# Tuning a minibinder for an HMA domain, mutation by mutation

The target is an HMA domain-containing protein from Thermococcaceae.

Target sequence: MVKAVLRIPNMSCQHCVMRIKKAIESVGAKGEVSLEKKTAVVEFEPEKVSLDDIINAIKRYGYEVEIGGEGC

The binder is an 80-residue minibinder, and it is the first parent sequence.

Starting binder sequence: PELRIRIRQMIEIIEHIIRAIENGRRVNRRNVRRQYRRYKRYVRRVRRRNREGGEEARKAEELLDKLEDLLEALEEEEEA

Structure prediction before any mutation:
């Protein structure tokens, strides 16, 4: 599996965390969402689901998404 | 620095797909071709701009060429 870090600057509450995690899982990926960092670390198999699919799923819930680097 | 991070992410993704194909794993060919086209377009743009990610962009392009060859081989096997 491949890991990617996504920044989600308009994530504001724990309900956002649950919705974003659900969006990631809906396309067949796994996600660890951090409200404090406003990030999601996604794990996926790129031969089956693209990073763009994950990003678009999150955007459908009304969130802004940016590809981030290694967080710190 | 952000450009290098995006290219490194692309390289990891492409290498994983190549390994999956070489190991005979089932792949979503339509999705993989869509990813290929996007990454190829991005890498070409980076190389035209002569940015500091040039060596990594060259590596990414080499991997994309390998991926294209593998995809073509898979499509030919279906026809045979």
């Amino acid at each position: 599996m491949v890991k990617a870090v996504l920044r989600i600057p308009n994530m504001s509450c724990q309900h956002c965390v649950m919705r974003i995690k659900k969006a990631i899982e809906s396309v067949g990926a796994k996600g660890e969402v951090s409200l404090e960092k406003k990030t999601a670390v996604v794990e996926f198999e790129p031969e089956k689901v693209s990073l763009d699919d994950i990003i678009n799923a999150i955007k459908r819930y009304g969130y802004e998404v940016e590809i981030g680097g290694e967080g710190c | 620095p952000e450009l290098r991070i995006r290219i490194r992410q692309m390289i990891e993704i492409i290498e994983h797909i190549i390994r999956a194909i070489e190991n005979g794993r089932r792949v979503n060919r339509r999705n993989v071709r869509r990813q290929y086209r996007r990454y190829k377009r991005y890498v070409r743009r980076v190389r035209r701009r002569n940015r500091e990610g040039g060596e990594e962009a060259r590596k990414a392009e080499e991997l994309l060429d390998k991926l294209e060859d593998l995809l073509e081989a898979l499509e030919e096997e279906e026809e045979a």

Every structure and every verdict below comes from computation, and no experiment stands behind any of them.

## 1. E12D + R25S

Is the E12D + R25S mutant predicted to be the better binder here?

Prediction: No, predicted comparable, so the parent sequence stays. In helix 1, the parent's Glu12 packs against the target's Val2, and the shorter Asp12 only grazes it. In the loop after that helix, Arg25 forms salt bridges with the target's Glu45 and Glu47 but sits near Lys48, which is also positive. Ser25 makes no lasting contact. Losing both the attraction and the repulsion may roughly cancel out.

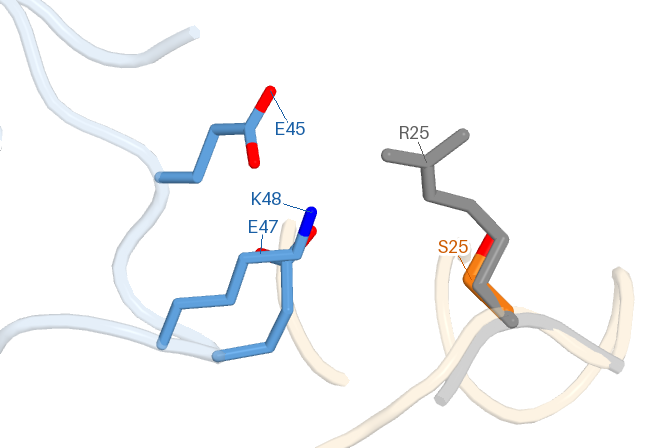
Close-up of R25S, with the old side chain in gray, the new one in orange, and the target's Glu45, Glu47 and Lys48 in blue. Only one of the repeated predictions is pictured each time, with dashes for its possible hydrogen bonds; the text counts only contacts that most of the models share.

## 2. I13R + R25A + N28R + R38H

Pick the right word for the I13R + R25A + N28R + R38H mutant's binding: stronger or weaker?

Prediction: Weaker, by a large margin, and the parent sequence stays. The model finds no trustworthy placement for this mutant, so its new contacts can't be read. In the parent, helix 1's Ile13 packs on the target's Phe44 and Pro46, Arg25 pairs with Glu45 and Glu47, Asn28 shares a backbone-to-backbone hydrogen bond with Glu47, and helix 2's Arg38 forms a salt bridge with Asp52. A charged arginine probably suits the nonpolar Phe44 and Pro46 poorly, but four mutations arrive together and the blame can't be divided.

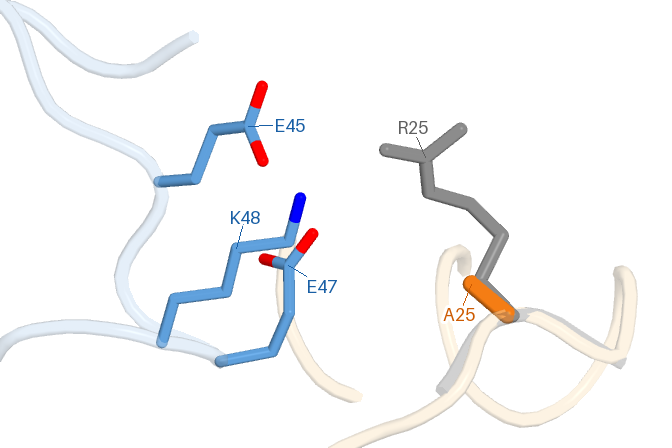
Close-up of R25A, laid onto the earlier design's pose, with the target's Glu45, Glu47 and Lys48.

## 3. V27N + N31Y

Rate V27N + N31Y as positive, negative, or null for affinity.

Prediction: Negative, most likely, and strongly so; the parent sequence stays. In the parent, the loop's Val27 packs on the target's Glu47, and Asn31, in helix 2, hydrogen-bonds to Asp53. The mutant has no reliable modelled pose to compare. Tyrosine is much bulkier than asparagine, so crowding at position 31 is one possible cause, though V27N could matter just as much.

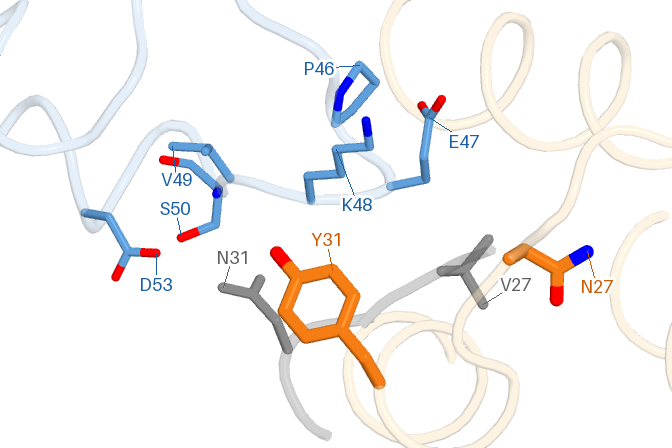
Close-up of N31Y and V27N, with the target's Pro46, Glu47, Lys48, Val49, Ser50 and Asp53.

## 4. I17N + Q35G

Is the I17N + Q35G mutant predicted to be the better binder here?

Prediction: No, predicted far worse, and the parent sequence stays. The parent's Ile17, in helix 1, packs on the target's Pro46 and Glu47. Gln35, in helix 2, uses its side chain to hydrogen-bond to Pro46's backbone and also packs on Ser50. Once more the mutant cannot be placed with confidence. Asparagine is polar where isoleucine was greasy, and glycine has no side chain to replace glutamine's hydrogen bond, so either change could plausibly hurt.

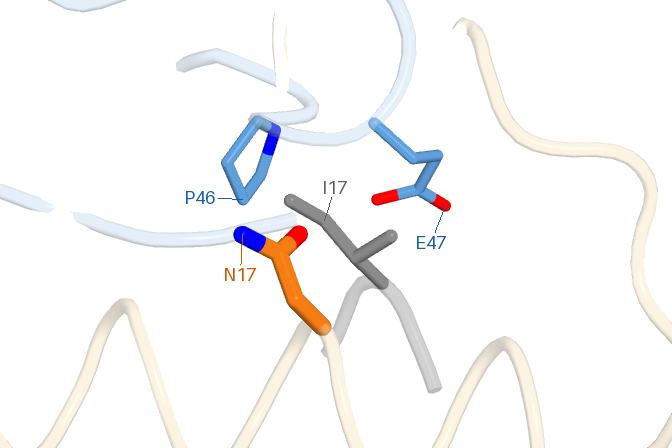
Close-up of I17N, with the target's Pro46 and Glu47.

## 5. Q9L + N31V

Pick the right word for the Q9L + N31V mutant's binding: stronger or weaker?

Prediction: Stronger, and this mutant becomes the parent sequence. In helix 1, Gln9 hydrogen-bonds to the backbone of the target's Lys3 and packs on Ala4; Leu9 gives up the hydrogen bond but keeps Ala4. In helix 2, Asn31 trades its hydrogen bond to Asp53 for Val31's packing on Lys48, Val49 and Ser50. The likely gain is nonpolar contact that outweighs two lost hydrogen bonds, though the pair doesn't show which mutation contributes more.

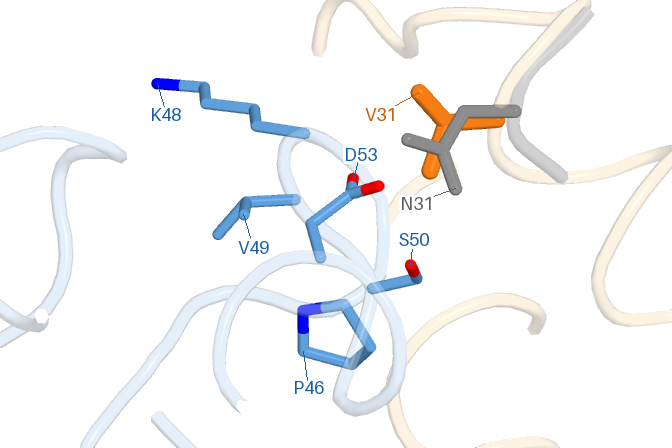
Close-up of N31V, with the target's Pro46, Lys48, Val49, Ser50 and Asp53.

## 6. A20H + R34L

Rate A20H + R34L as positive, negative, or null for affinity.

Prediction: Negative, most likely, so the parent sequence stays. Ala20, near the end of helix 1, packs on the target's Glu47, and His20 keeps that packing and adds a hydrogen bond. In helix 2, however, Arg34 has a salt bridge with Asp53 that Leu34 cannot make. Nearby, His16 loses its hydrogen bond to Met1's backbone, Ile17 its packing on Glu47, and Arg38 its packing on Asp52. The larger histidine may disturb its neighbors, but the lost salt bridge is an equally fair suspect.

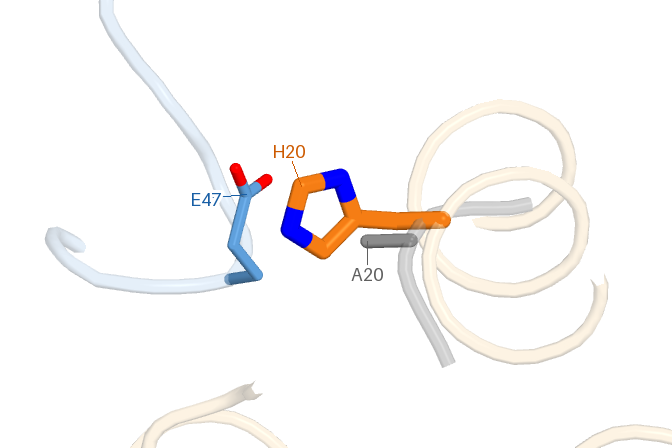
Close-up of A20H, with the target's Glu47.

## 7. H16N + E68D

Is the H16N + E68D mutant predicted to be the better binder here?

Prediction: No, predicted comparable, and the parent sequence stays. His16, in helix 1, hydrogen-bonds to the target's Met1 backbone and to Glu47, and packs on Met1, Val2 and Pro46. Asn16 keeps the backbone hydrogen bond and the packing on Val2 and Pro46, but loses the rest. Position 68, in helix 3, has no steady target contact either way. Asparagine is smaller but still polar, which may be enough here.

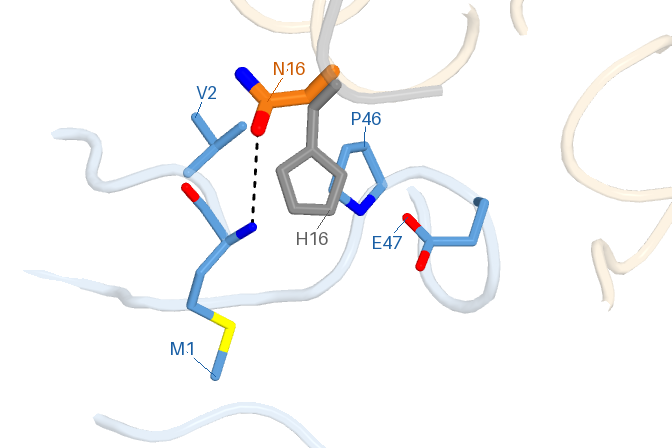
Close-up of H16N, with the target's Met1, Val2, Pro46 and Glu47.

## 8. E2M + E12V + I17L + E68D

Pick the right word for the E2M + E12V + I17L + E68D mutant's binding: stronger or weaker?

Prediction: Stronger, and this mutant becomes the parent sequence. Val12 packs on the target's Val2 as Glu12 did, and Leu17 holds the same Pro46 and Glu47 as Ile17. Positions 2 and 68 have no steady contact before or after. The model even loses His16's hydrogen bond to Met1's backbone and Ala20's packing on Glu47. Swapping a charged side chain for a nonpolar one beside Val2 is a plausible source of the gain, but four mutations share it.

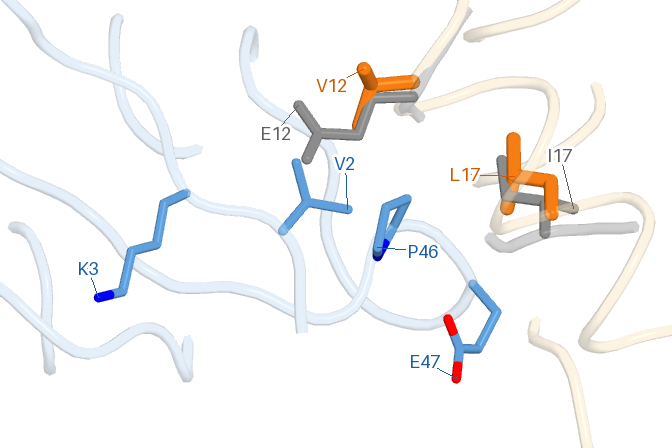
Close-up of I17L and E12V, with the target's Val2, Lys3, Pro46 and Glu47.

## 9. P1S + H16N

Rate P1S + H16N as positive, negative, or null for affinity.

Prediction: Positive, most likely, and this mutant becomes the parent sequence. In this parent, His16 packs on the target's Met1, Val2 and Pro46 and hydrogen-bonds to Glu47. Asn16 drops Met1 packing and the Glu47 bond, but hydrogen-bonds to Met1's backbone and still packs on Val2 and Pro46. Position 1 touches nothing steadily. Around them, Leu9 gains Glu70, Ile13 gains Val2, and Ala20 gains Glu47. The smaller asparagine may let helix 1 settle closer, though P1S comes along with it.

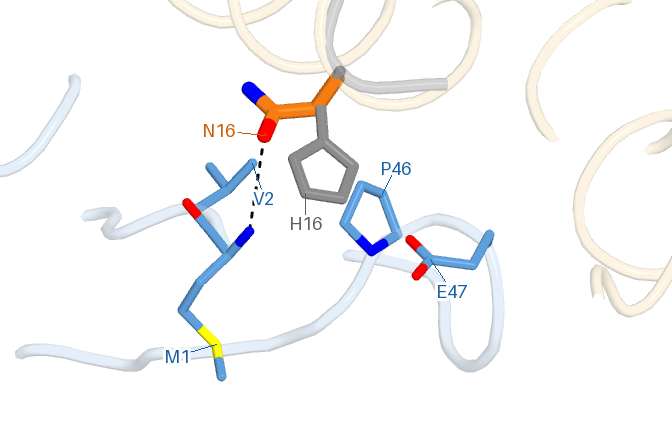
Close-up of H16N, with the target's Met1, Val2, Pro46 and Glu47.

## 10. R8A + V12I

Is the R8A + V12I mutant predicted to be the better binder here?

Prediction: No, predicted comparable, so the parent sequence stays. Helix 1's Arg8 only brushes the target's Glu70, and Ala8 makes no steady contact. Ile12 packs on Val2 just as Val12 does, probably because both are nonpolar. The model also drops Leu9's contact with Glu70, Ile13's with Val2, and Asn16's hydrogen bond to Met1's backbone. The contacts don't explain why those losses cost so little.

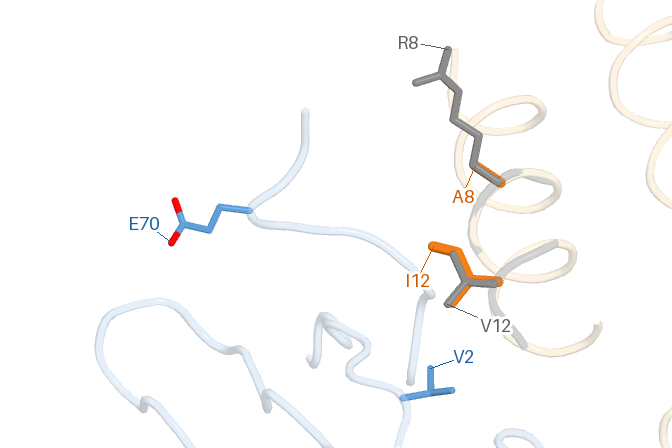
Close-up of V12I and R8A, with the target's Val2 and Glu70.

## 11. V27A + V31A

Pick the right word for the V27A + V31A mutant's binding: stronger or weaker?

Prediction: Weaker, and the parent sequence stays. Ala27 still packs on the target's Glu47, but Ala31 loses Val31's packing on Lys48, Val49 and Ser50. Arg34's salt bridge with Asp53 disappears too, while Ile13 picks up Leu51. Alanine is probably too small to fill the space valine occupies at position 31, although V27A may add to the loss.

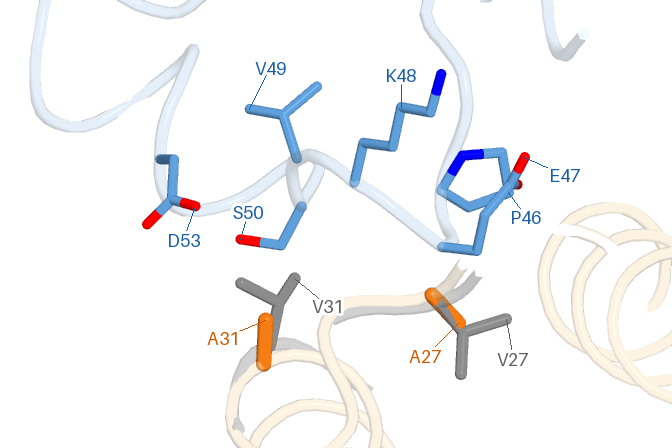
Close-up of V31A and V27A, with the target's Pro46, Glu47, Lys48, Val49, Ser50 and Asp53.

## 12. R26P + R38S + R49E + K59R

Rate R26P + R38S + R49E + K59R as positive, negative, or null for affinity.

Prediction: Null, most likely, so the parent sequence stays. Arg38 packs on the target's Asp52 and forms a salt bridge with it, whereas Ser38 merely grazes it. In the loop, Arg26 and Pro26 both touch the target only lightly, and positions 49 and 59 make no steady contact. Losing the Asp52 salt bridge seems affordable, unless another mutation in the set makes up for it.

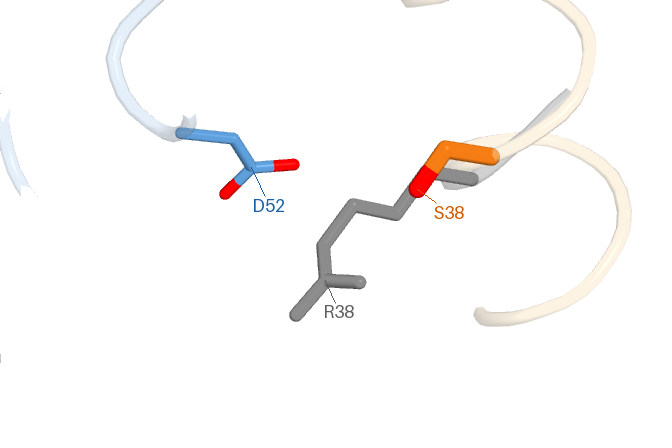
Close-up of R38S, with the target's Asp52.

## 13. L17H + R25K

Is the L17H + R25K mutant predicted to be the better binder here?

Prediction: No, predicted far worse, and the parent sequence stays. Leu17 packs on the target's Pro46 and Glu47, and Arg25 forms a salt bridge with Glu47. The mutant has no dependable pose. Lysine keeps arginine's positive charge, so polar histidine in place of greasy leucine looks the likelier problem, but the two mutations are not separated.

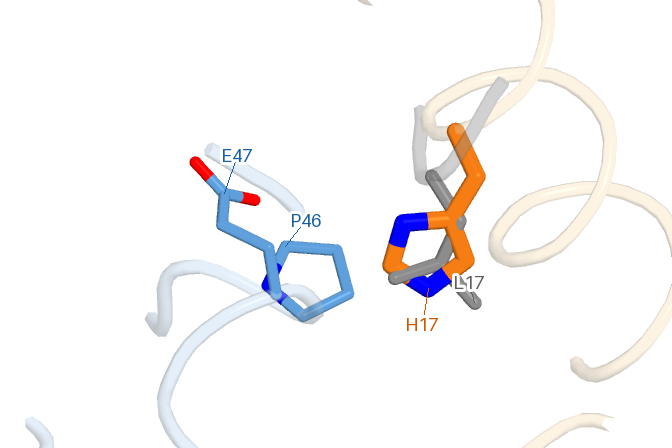
Close-up of L17H, with the target's Pro46 and Glu47.

## 14. M2R + L17R

Pick the right word for the M2R + L17R mutant's binding: stronger or weaker?

Prediction: Weaker, by a large margin, so the parent sequence stays. Met2, at the start of helix 1, lightly touches the target's Arg7 and Ile67, while Leu17 packs on Pro46 and Glu47. No reliable pose emerges for the mutant. An arginine at 17 might be expected to attract Glu47, but its charge probably fits poorly against nonpolar Pro46. M2R may also contribute.

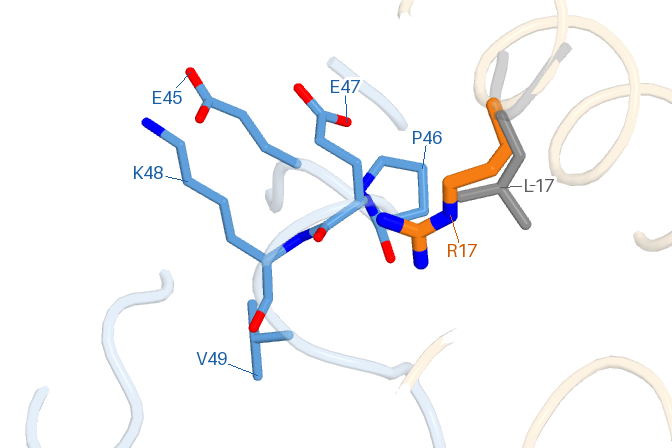
Close-up of L17R, laid onto the earlier design's pose, with the target's Glu45, Pro46, Glu47, Lys48 and Val49.

## 15. L9K + R34H

Rate L9K + R34H as positive, negative, or null for affinity.

Prediction: Negative, most likely, and strongly so; the parent sequence stays. Lys9 keeps Leu9's packing on the target's Ala4 and gains a hydrogen bond to Lys3's backbone, but loses Glu70. His34 loses Arg34's salt bridge with Asp53. Val12 and Ile13 both let go of Val2, and Ile13 also leaves Phe44. A charged lysine is probably a poor neighbor for this nonpolar patch, though R34H may share the damage.

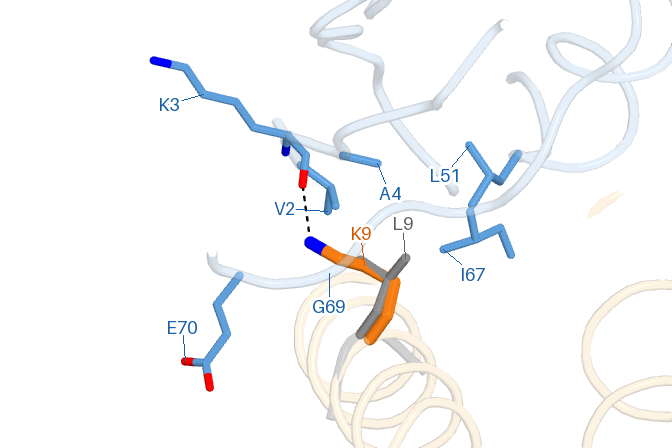
Close-up of L9K, with the target's Val2, Lys3, Ala4, Leu51, Ile67, Gly69 and Glu70.

## 16. V12I + N16T + L17I + R26P

Is the V12I + N16T + L17I + R26P mutant predicted to be the better binder here?

Prediction: No, predicted comparable, and the parent sequence stays. Ile12 still packs on the target's Val2, and Ile17 still packs on Pro46 and Glu47. Thr16 keeps Val2 and Pro46 but loses Asn16's hydrogen bond to Met1's backbone. Pro26 grazes Glu47 and Lys48, as Arg26 does. Trading one nonpolar side chain for a similar one probably changes little.

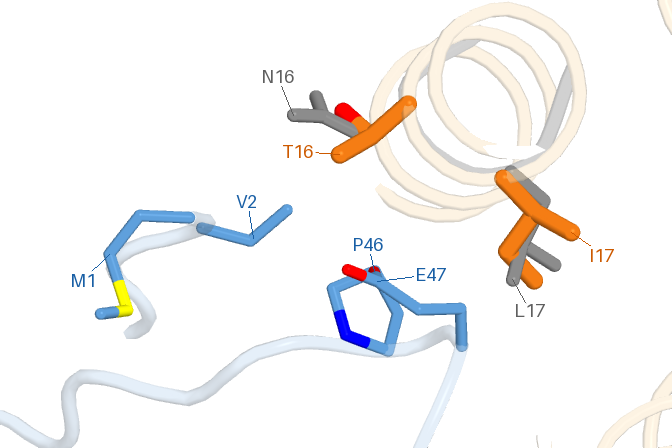
Close-up of N16T and L17I, with the target's Met1, Val2, Pro46 and Glu47.

## 17. G54A + E77A

Pick the right word for the G54A + E77A mutant's binding: stronger or weaker?

Prediction: Stronger, and this mutant becomes the parent sequence. Both positions lie in helix 3, and neither has steady contact with the target before or after, so the contacts don't explain the gain. Alanine generally favors helices more than glycine does, so a steadier binder is one possible reason.

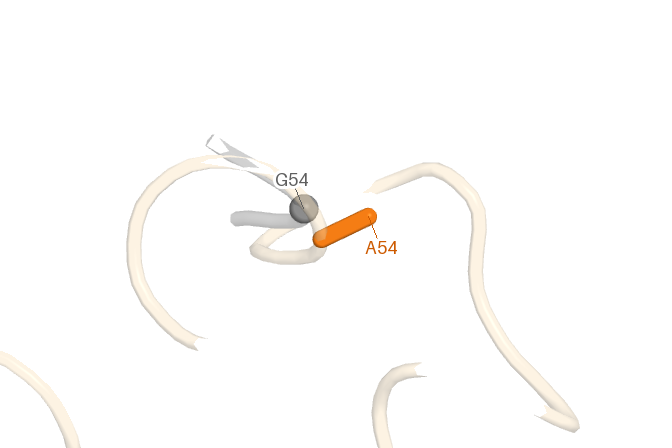
Close-up of G54A, where no target residue is close enough to be drawn.

## The final design

The G54A + E77A mutant is the overall best, predicted to be far better than the starting binder, with a confidently modelled interface.

Final binder sequence: SMLRIRIRLMIVIIENLIRAIENGRRVNRRVVRRQYRRYKRYVRRVRRRNREGAEEARKAEELLDKLDDLLEALEEAEEA

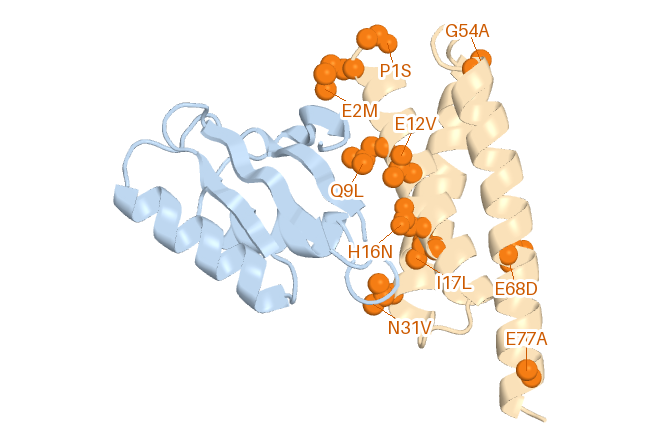
The whole final complex, with the target in pale blue, the binder in pale orange, and the side chains that differ from the start as orange spheres.

## What this target wants from a binder

The predictions favor a greasy stripe along helix 1. Position 17 speaks most clearly: leucine and isoleucine both hold the target's Pro46 and Glu47, while every mutant with asparagine, histidine or arginine there falls far behind. Nonpolar side chains also look right at 9, facing Ala4 and Glu70; at 12, against Val2; and at 13, near Val2, Phe44, Pro46 and Leu51. Charge at 9 or 13 appears only in mutants that do far worse, always with other mutations. Position 16 tolerates small polar residues, and asparagine can reach Met1's backbone.

In helix 2, the predictions favor valine at 31, beside Lys48, Val49 and Ser50; tyrosine and alanine there both appear in losing pairs. Arginine at 34, facing Asp53, is worth keeping, since both mutants that replace it do worse, and so is glutamine at 35, which bonds to Pro46's backbone, though the evidence for each is tangled with other mutations. Valine at 27 seems safer than asparagine or alanine, with the same caveat.

The salt bridges from Arg25 and Arg38 look more expendable, since serine at either position appears in a mutant that holds level. Finally, positions far from the target still deserve attention, as the helix 3 alanines suggest.